A loop cysteine, the first of two in a row, is the most distinctive residue of this site on the iron-sulfur cluster repair di-iron protein from Aquificaceae. A tyrosine comes just before the pair, and helical residues, an arginine among them, supply much of the remaining surface.

Target sequence: MIDKSMTVNELLRSYPQVQALLEKYYIDYCCGGHRTLEEVAKEHGFDLNEFLEEVRILITKLNKGA

The starting design is an 89-residue minibinder: SSEREKIERIWRRFLRLNVEPLPEVLRIIEEFARYSRSDETRLVRFEKDGRIYGMNLMRDINGNLLVAWAIRDREGRLIPRGLAIRLLQ

Predicted structure:
Amino acid sequence: MIDKSMTVNELLRSYPQVQALLEKYYIDYCCGGHRTLEEVAKEHGFDLNEFLEEVRILITKLNKGA
Amino acid sequence: SSEREKIERIWRRFLRLNVEPLPEVLRIIEEFARYSRSDETRLVRFEKDGRIYGMNLMRDINGNLLVAWAIRDREGRLIPRGLAIRLLQ
Repeated sequence: MIDKSMTVNELLRSYPQVQALLEKYYIDYCCGGHRTLEEVAKEHGFDLNEFLEEVRILITKLNKGA
Repeated sequence: SSEREKIERIWRRFLRLNVEPLPEVLRIIEEFARYSRSDETRLVRFEKDGRIYGMNLMRDINGNLLVAWAIRDREGRLIPRGLAIRLLQ
């Protein structure tokens, strides 16, 4: 379950394929991965729900392409 | 050891450098690869050739080593530049 309280590290550990999406949103997944998705959305000023939807779409594609 | 060889491949492929890896960073990666728990992360910062790098070590849910790295930009921010996955086979 992907939600706002998950950290960037936790997301990346579960779905390394999100790397490109994290880069699209300028999220520091190297040295700032301890922050929650809610925190990075606030810090970067992007819509968290839109980001989460993009993540869910990516995961759906990975499951179907398995 | 073959573990050291895998880590050196991460270094060369990951950093795309023809320079020799820093021994203390290789040791940290090797120790992490051997002894880390599945939920552990390790941040390493190092300097090479006047550039400052960040490296984040973790394991994915299958236990594979993940290595993320970043370089400092002009504003002093560490900007992610890559992710190396599963080099332990």

Nothing here has been tested at the bench; the structures and all effects on binding are a model's predictions.

In the starting complex, binder N56 on strand 2 hydrogen-bonds to target N9 and to the backbone of target Y29 and C30, and rests against C30. On strand 3, binder A68 lies against target Y29 and C30, A70 against C30, and L66 against P16. Binder S38, R59 and I61 make backbone-mediated hydrogen bonds with target R13, while binder M58 leans on that arginine and I61 on target S14.

Each round edits the binder and compares the result with the parent, meaning the best design up to that point.

## Round 1: M55Q

The strand 2 edit M55Q is strongly disfavored by the calculation. In the parent, the methionine only grazes target C30, yet with glutamine the binder can no longer be placed on the target with confidence. So faint a contact does not explain the result. One possibility is that the nonpolar side chain supports the binder's own fold, a job that an amide of similar length does poorly.

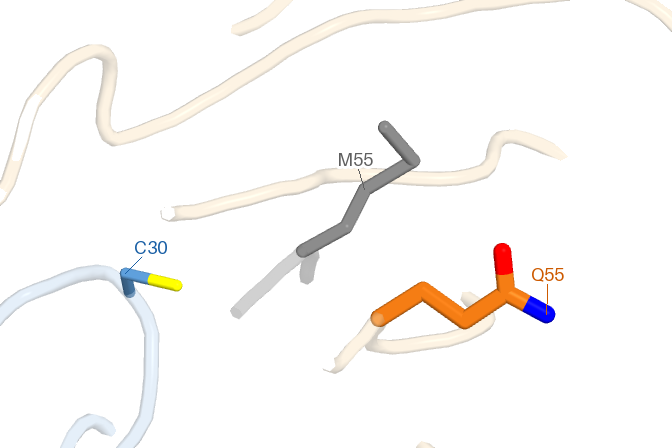
M55Q near target C30, with the variant laid onto the parent's pose, the old side chain in gray, the new one in orange and the target in blue. Dashes in these pictures mark polar contacts in a single prediction; the text goes by what most predictions agree on, which may be fewer bonds.

## Round 2: D39L

D39L replaces a loop carboxylate with a branched hydrocarbon, and the calculation disfavors it heavily. Binder D39 is at the very edge of contact with target R13, and the leucine variant has no reliable docking arrangement. The aspartate may help shape its loop or offer a compatible charge near the arginine, though the contacts establish neither.

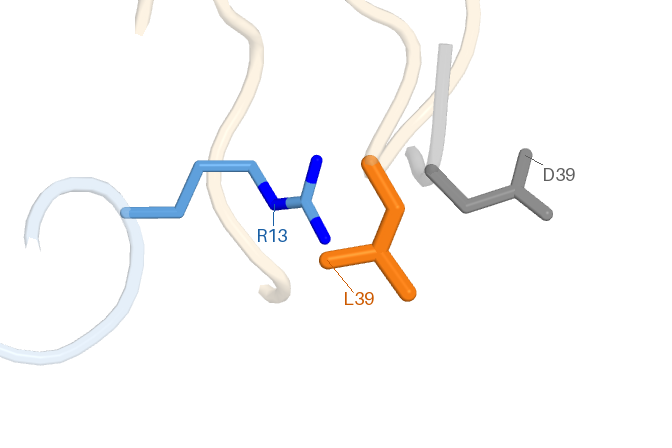
D39L beside target R13.

## Round 3: L83F

On strand 4, L83F is disfavored. The leucine just brushes target Q19 and Y29, whereas the phenylalanine settles against target E23 and Y29. Fuller contact therefore brings no predicted benefit here, perhaps because a rigid ring suits the space less well than an aliphatic side chain. The starting design remains the parent.

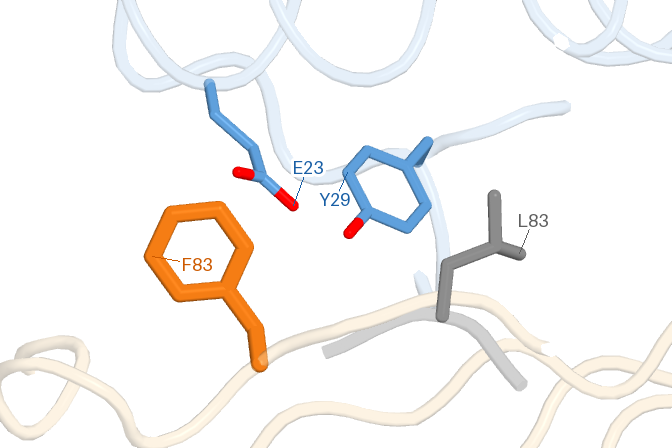
L83F with target E23 and Y29, the old binder laid onto the new pose.

## Round 4: D60W

The calculation strongly disfavors D60W, an edit on strand 2. The aspartate has only marginal contact with target R13, and with tryptophan the binder's placement becomes uncertain. Position 60 lies between binder R59 and I61, which both hydrogen-bond with that arginine, so a bulky indole could plausibly disturb the backbone geometry those bonds require.

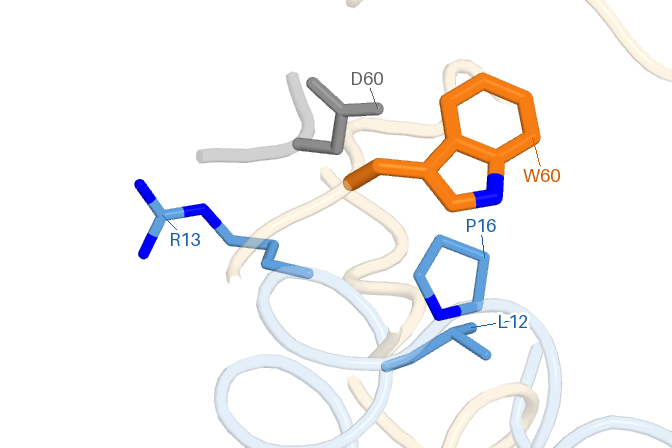
D60W with target L12, R13 and P16, the variant laid onto the parent's pose.

## Round 5: A68F

A68F puts an aromatic ring on strand 3 and is disfavored. In the parent, the alanine's methyl group fits against target Y29 and C30; the variant yields no trustworthy complex from which to read new contacts. A likely interpretation is that the strand already lies too close to the target loop to make room for phenylalanine.

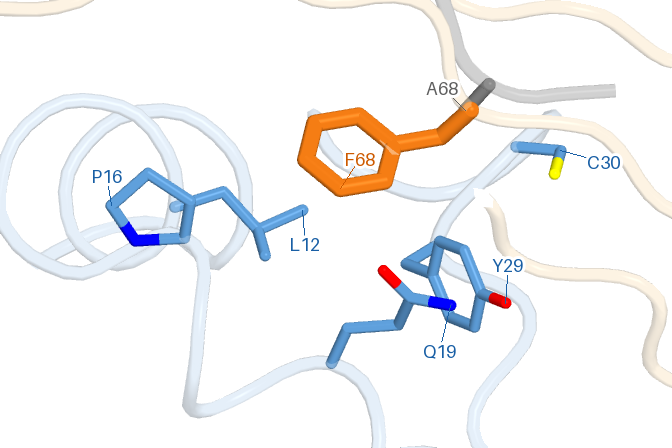
A68F among target L12, P16, Q19, Y29 and C30.

## Round 6: S38E and P80E

Together, S38E in a loop and P80E on strand 4 are favored by the calculation. Binder E38 keeps the backbone hydrogen bond that serine makes with target R13, and position 80 has no consistent target contact as either proline or glutamate. The gain appears next door, where binder R81 now lies against target E23 and Y29 and forms a salt bridge with E23.

Removing a proline may let the strand relax and present the arginine better, but neither edit is tried alone, so neither can take the credit. Both are carried forward in the new parent.

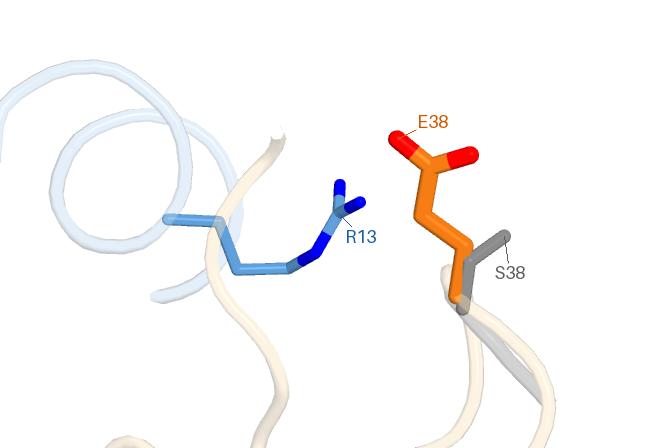
S38E beside target R13.

## Round 7: L43F and A70F

Pairing L43F on strand 1 with A70F on strand 3 is disfavored by a wide margin. Binder L43 sits against target C31, which its replacement scarcely reaches. Meanwhile, binder F70 touches both target C30 and C31, where alanine meets only C30. The two rings may crowd each other around the cysteines, although the cost cannot be divided between the edits.

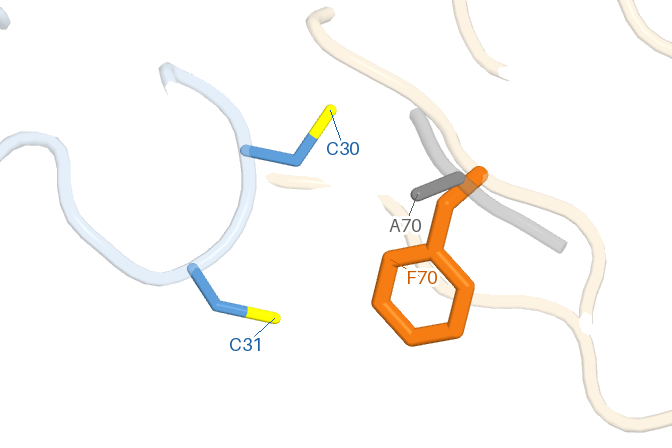
A70F with target C30 and C31.

## Round 8: L78I

The calculation is essentially indifferent to the loop edit L78I. Neither isomer makes lasting contact with the target. Elsewhere, binder L83 loses its contact with target L12, with no clear consequence for the outcome. The parent keeps its leucine.

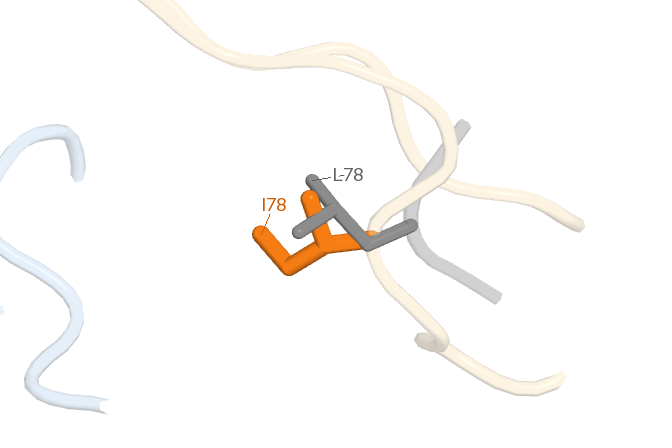
L78I, with no target residue near enough to be drawn.

## Round 9: N56W and L83T

N56W on strand 2, combined with L83T on strand 4, is strongly disfavored. In the current parent, N56 hydrogen-bonds to target N9 and the backbone of C30, while binder L83 nestles against target L12, P16 and Q19. The variant cannot be docked with any certainty. Tryptophan lacks asparagine's compact pairing of donor and acceptor, and threonine offers less nonpolar reach than leucine, so either edit or both could be responsible.

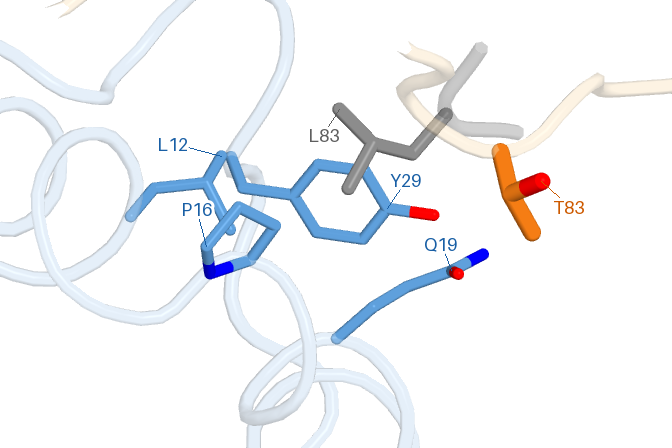
L83T with target L12, P16, Q19 and Y29, the variant laid onto the parent's pose.

## Round 10: R81K

R81K exchanges one positive side chain for another on strand 4, and the calculation strongly disfavors it. Lysine still touches target E23, but it loses the salt bridge and the contact with target Y29. A hydrogen bond gained between binder N56 and the backbone of target Y29 does not compensate.

Charge alone appears insufficient. Arginine's longer reach and flat guanidinium group probably let it engage a carboxylate and a tyrosine at once.

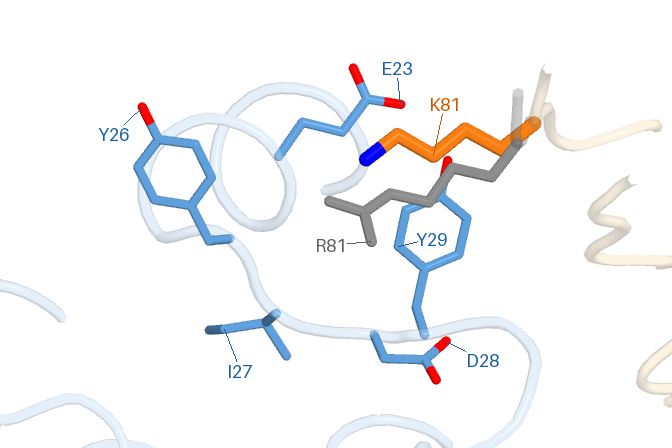
R81K with target E23, Y26, I27, D28 and Y29.

## Round 11: D39Q and L66F

The loop edit D39Q and the strand 3 edit L66F are, as a pair, heavily disfavored. Position 39 stays in glancing contact with target R13. Binder F66 keeps leucine's contact with target L12 and also presses on R13, while binder I61 loses its backbone-to-backbone hydrogen bond with that arginine. The ring may be nudging the two backbones apart, but round 2 suggests that giving up D39 could also be costly.

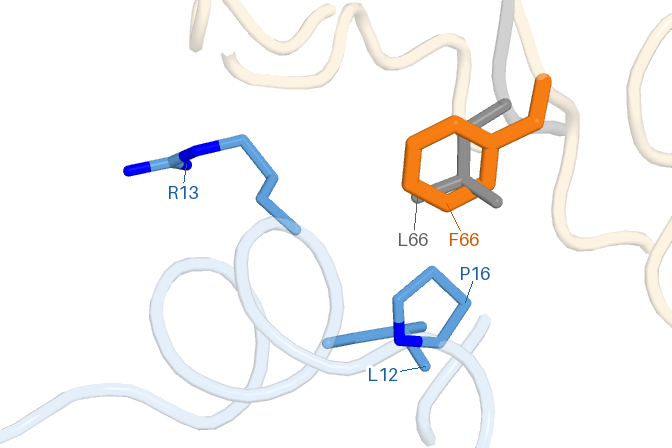
L66F with target L12, R13 and P16.

## Round 12: R45Y

On strand 1, R45Y is favored. The arginine has no settled contact with the target, whereas the tyrosine rests against target C31. A cysteine side chain is fairly nonpolar and its sulfur is polarizable, so an aromatic ring is a plausible partner for it. Y45 joins E38 and E80 in the parent.

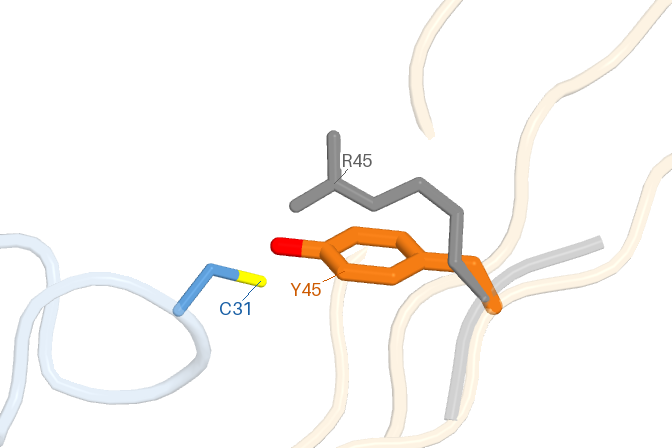
R45Y beside target C31.

## Round 13: N56Q

Lengthening the strand 2 amide with N56Q is disfavored by the calculation. Glutamine keeps the hydrogen bond to target N9, but its bond to the target backbone moves from C30 to Y29, and its close contact shifts from C30 to C31. Target R13 also gains hydrogen bonds with binder D39 and T41 and a contact with binder D60.

These additions do not bring the variant level with the parent, which suggests that the shorter asparagine better matches the spacing between target N9 and C30.

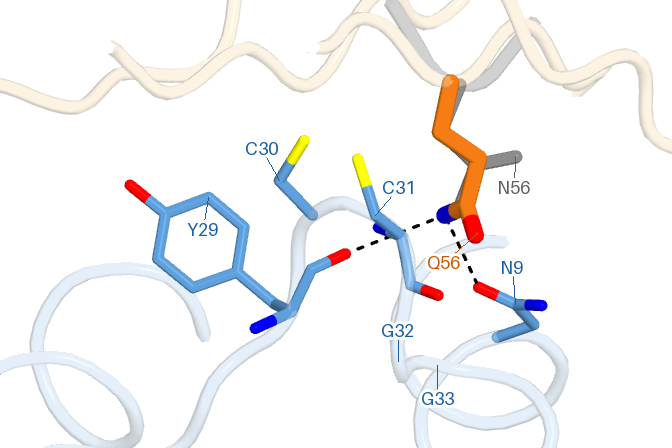
N56Q with target N9, Y29, C30, C31, G32 and G33.

## Round 14: R81Y

The calculation disfavors R81Y on strand 4. Tyrosine spreads across target E23, I27, D28 and Y29 and hydrogen-bonds to the backbone of I27, but it cannot form the salt bridge with E23. Binder I61 also loses touch with target S14, and binder L83 trades target P16 for Y29.

Both replacements tried for R81 give up the salt bridge, which points to its importance. Tyrosine's retained contact with target Y29 may be why it fares less badly than lysine.

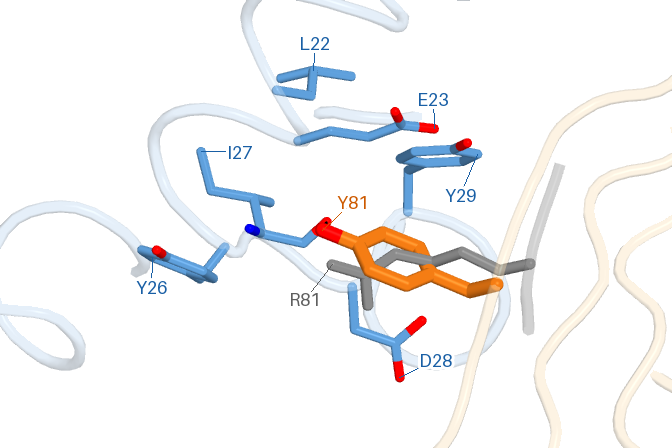
R81Y with target L22, E23, Y26, I27, D28 and Y29.

## Round 15: E38N and L83Y

With E38N in the loop and L83Y on strand 4, the design is strongly disfavored. The parent's E38 has a backbone hydrogen bond with target R13, and its L83 covers target L12, P16 and Q19. No dependable arrangement emerges for the variant. The result agrees with round 3 in hinting that rings are a poor match for position 83, but a contribution from E38N cannot be excluded.

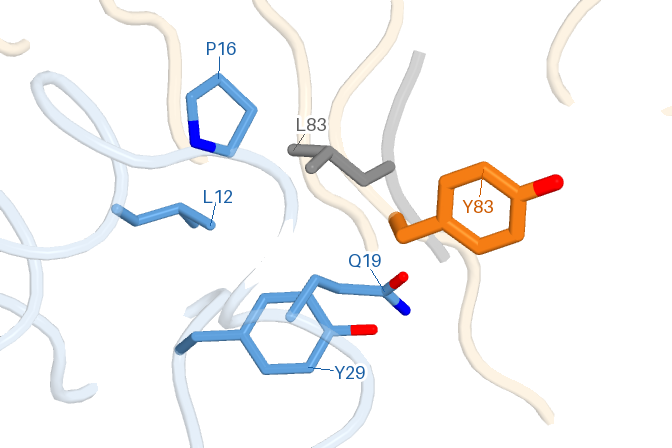
L83Y among target L12, P16, Q19 and Y29.

## Round 16: G54A

G54A adds a methyl group to strand 2 and comes out about neutral. Glycine and alanine alike only skim target C30 and C31. There seems to be room for the methyl, without much for it to gain, and the parent retains G54.

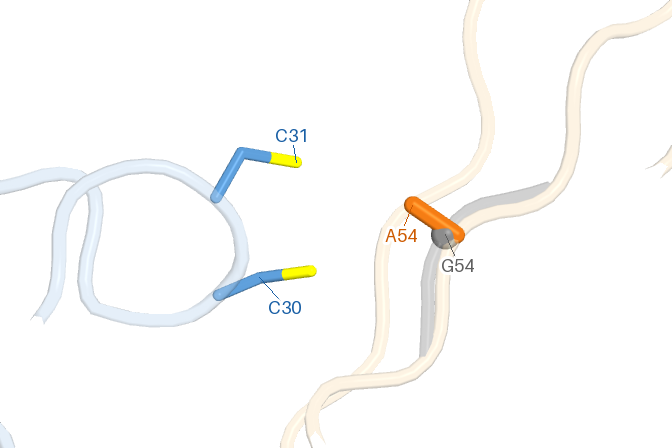
G54A near target C30 and C31.

## Round 17: N18V

In helix 1 of the binder, N18V is favored by the calculation. Neither asparagine nor valine has a persistent contact with the target, so the interface does not explain the result. Valine might improve nonpolar packing within the binder, but that is conjecture. The edit is carried into the parent.

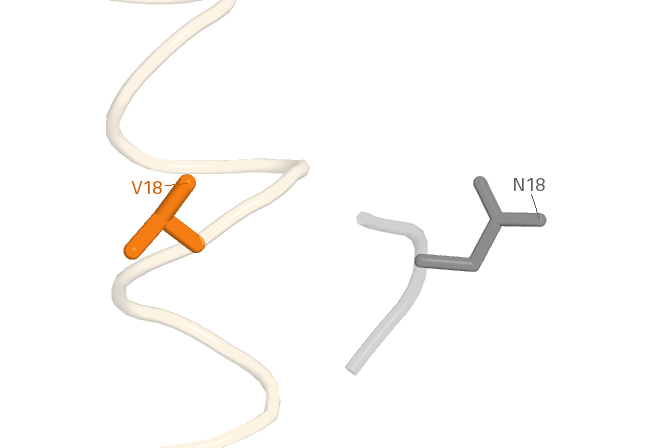
N18V, with the old binder laid onto the new pose and no target residue close enough to be drawn.

## Round 18: Y45M

The strand 1 edit Y45M is neither clearly favored nor disfavored. Methionine lies against target C31, just as tyrosine does. Read alongside round 12, this suggests that the position benefits from an uncharged side chain able to cover the cysteine, and that an aromatic ring is optional. Y45 stays in the parent.

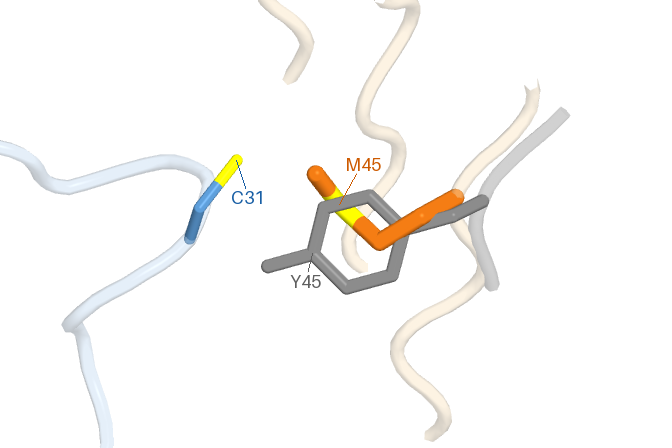
Y45M beside target C31.

## Round 19: A68Q

A68Q, on strand 3, is disfavored by a large margin. Glutamine keeps alanine's contacts with target Y29 and C30, reaches L12, and hydrogen-bonds to N9 and the Y29 backbone. Binder I61 also gains a contact with target R13. However, binder N56 loses its hydrogen bond to the target C30 backbone, and binder L83 parts from target P16.

The new amide seems to intrude where N56 already works. Since phenylalanine is also disfavored here, limited space is the simplest explanation for both results. The edit is dropped.

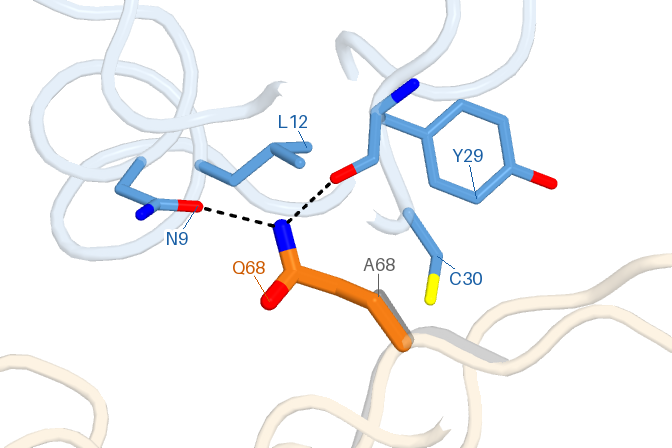
A68Q with target N9, L12, Y29 and C30.

## The resulting design and what the target wants

The best design overall carries N18V, S38E, R45Y and P80E, and the calculation strongly favors it over the start. Its interface is predicted with confidence.

Final sequence: SSEREKIERIWRRFLRLVVEPLPEVLRIIEEFARYSREDETRLVYFEKDGRIYGMNLMRDINGNLLVAWAIRDREGRLIERGLAIRLLQ

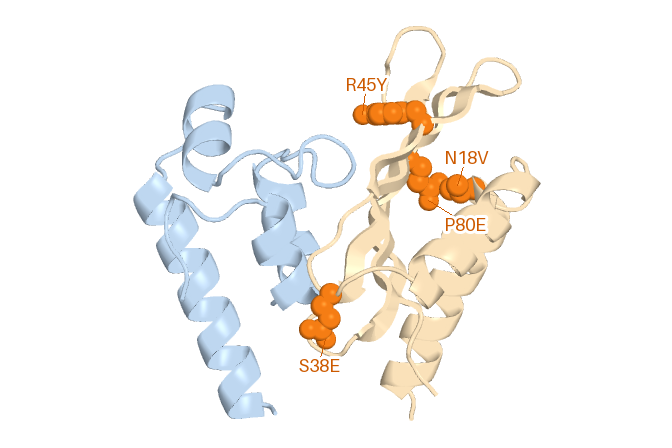
The whole final complex, with the target in pale blue, the binder in pale orange and the side chains that differ from the start as orange spheres.

At the target's cysteine loop, the predictions favor small binder residues against C30 and larger, uncharged ones against C31. Binder N56 supplies a short amide linking target N9 to the C30 backbone, and binder A68 and A70 appear to allow a close approach. Binder L43 and either tyrosine or methionine at position 45 cover target C31.

Around that center, the predictions favor arginine at binder position 81, where it pairs with target E23 and lies against Y29. Binder R72 forms a salt bridge with target D28, although no round tests it. Aliphatic side chains meet the helical surface: binder L66 on target L12, binder L83 on target L12, P16 and Q19, and binder I85 on target P16. Target R13 is held through backbone hydrogen bonds with binder E38, R59 and I61, with binder M58 alongside. V18 and the E38 and E80 pair are also favored, although positions 18 and 80 make no steady contact with the target.

The predictions argue against enlarging binder A68 or N56, replacing R81 with lysine or tyrosine, or putting a ring at position 83. Phenylalanine at 43, 66 or 70 is suspect too, though only on the evidence of paired edits. Binder M55, D39 and D60 are best retained despite their faint contacts. Above all, added contacts tend not to be favored when they cost the hydrogen bond to the target C30 backbone, the salt bridge with target E23 or the backbone pairing with target R13.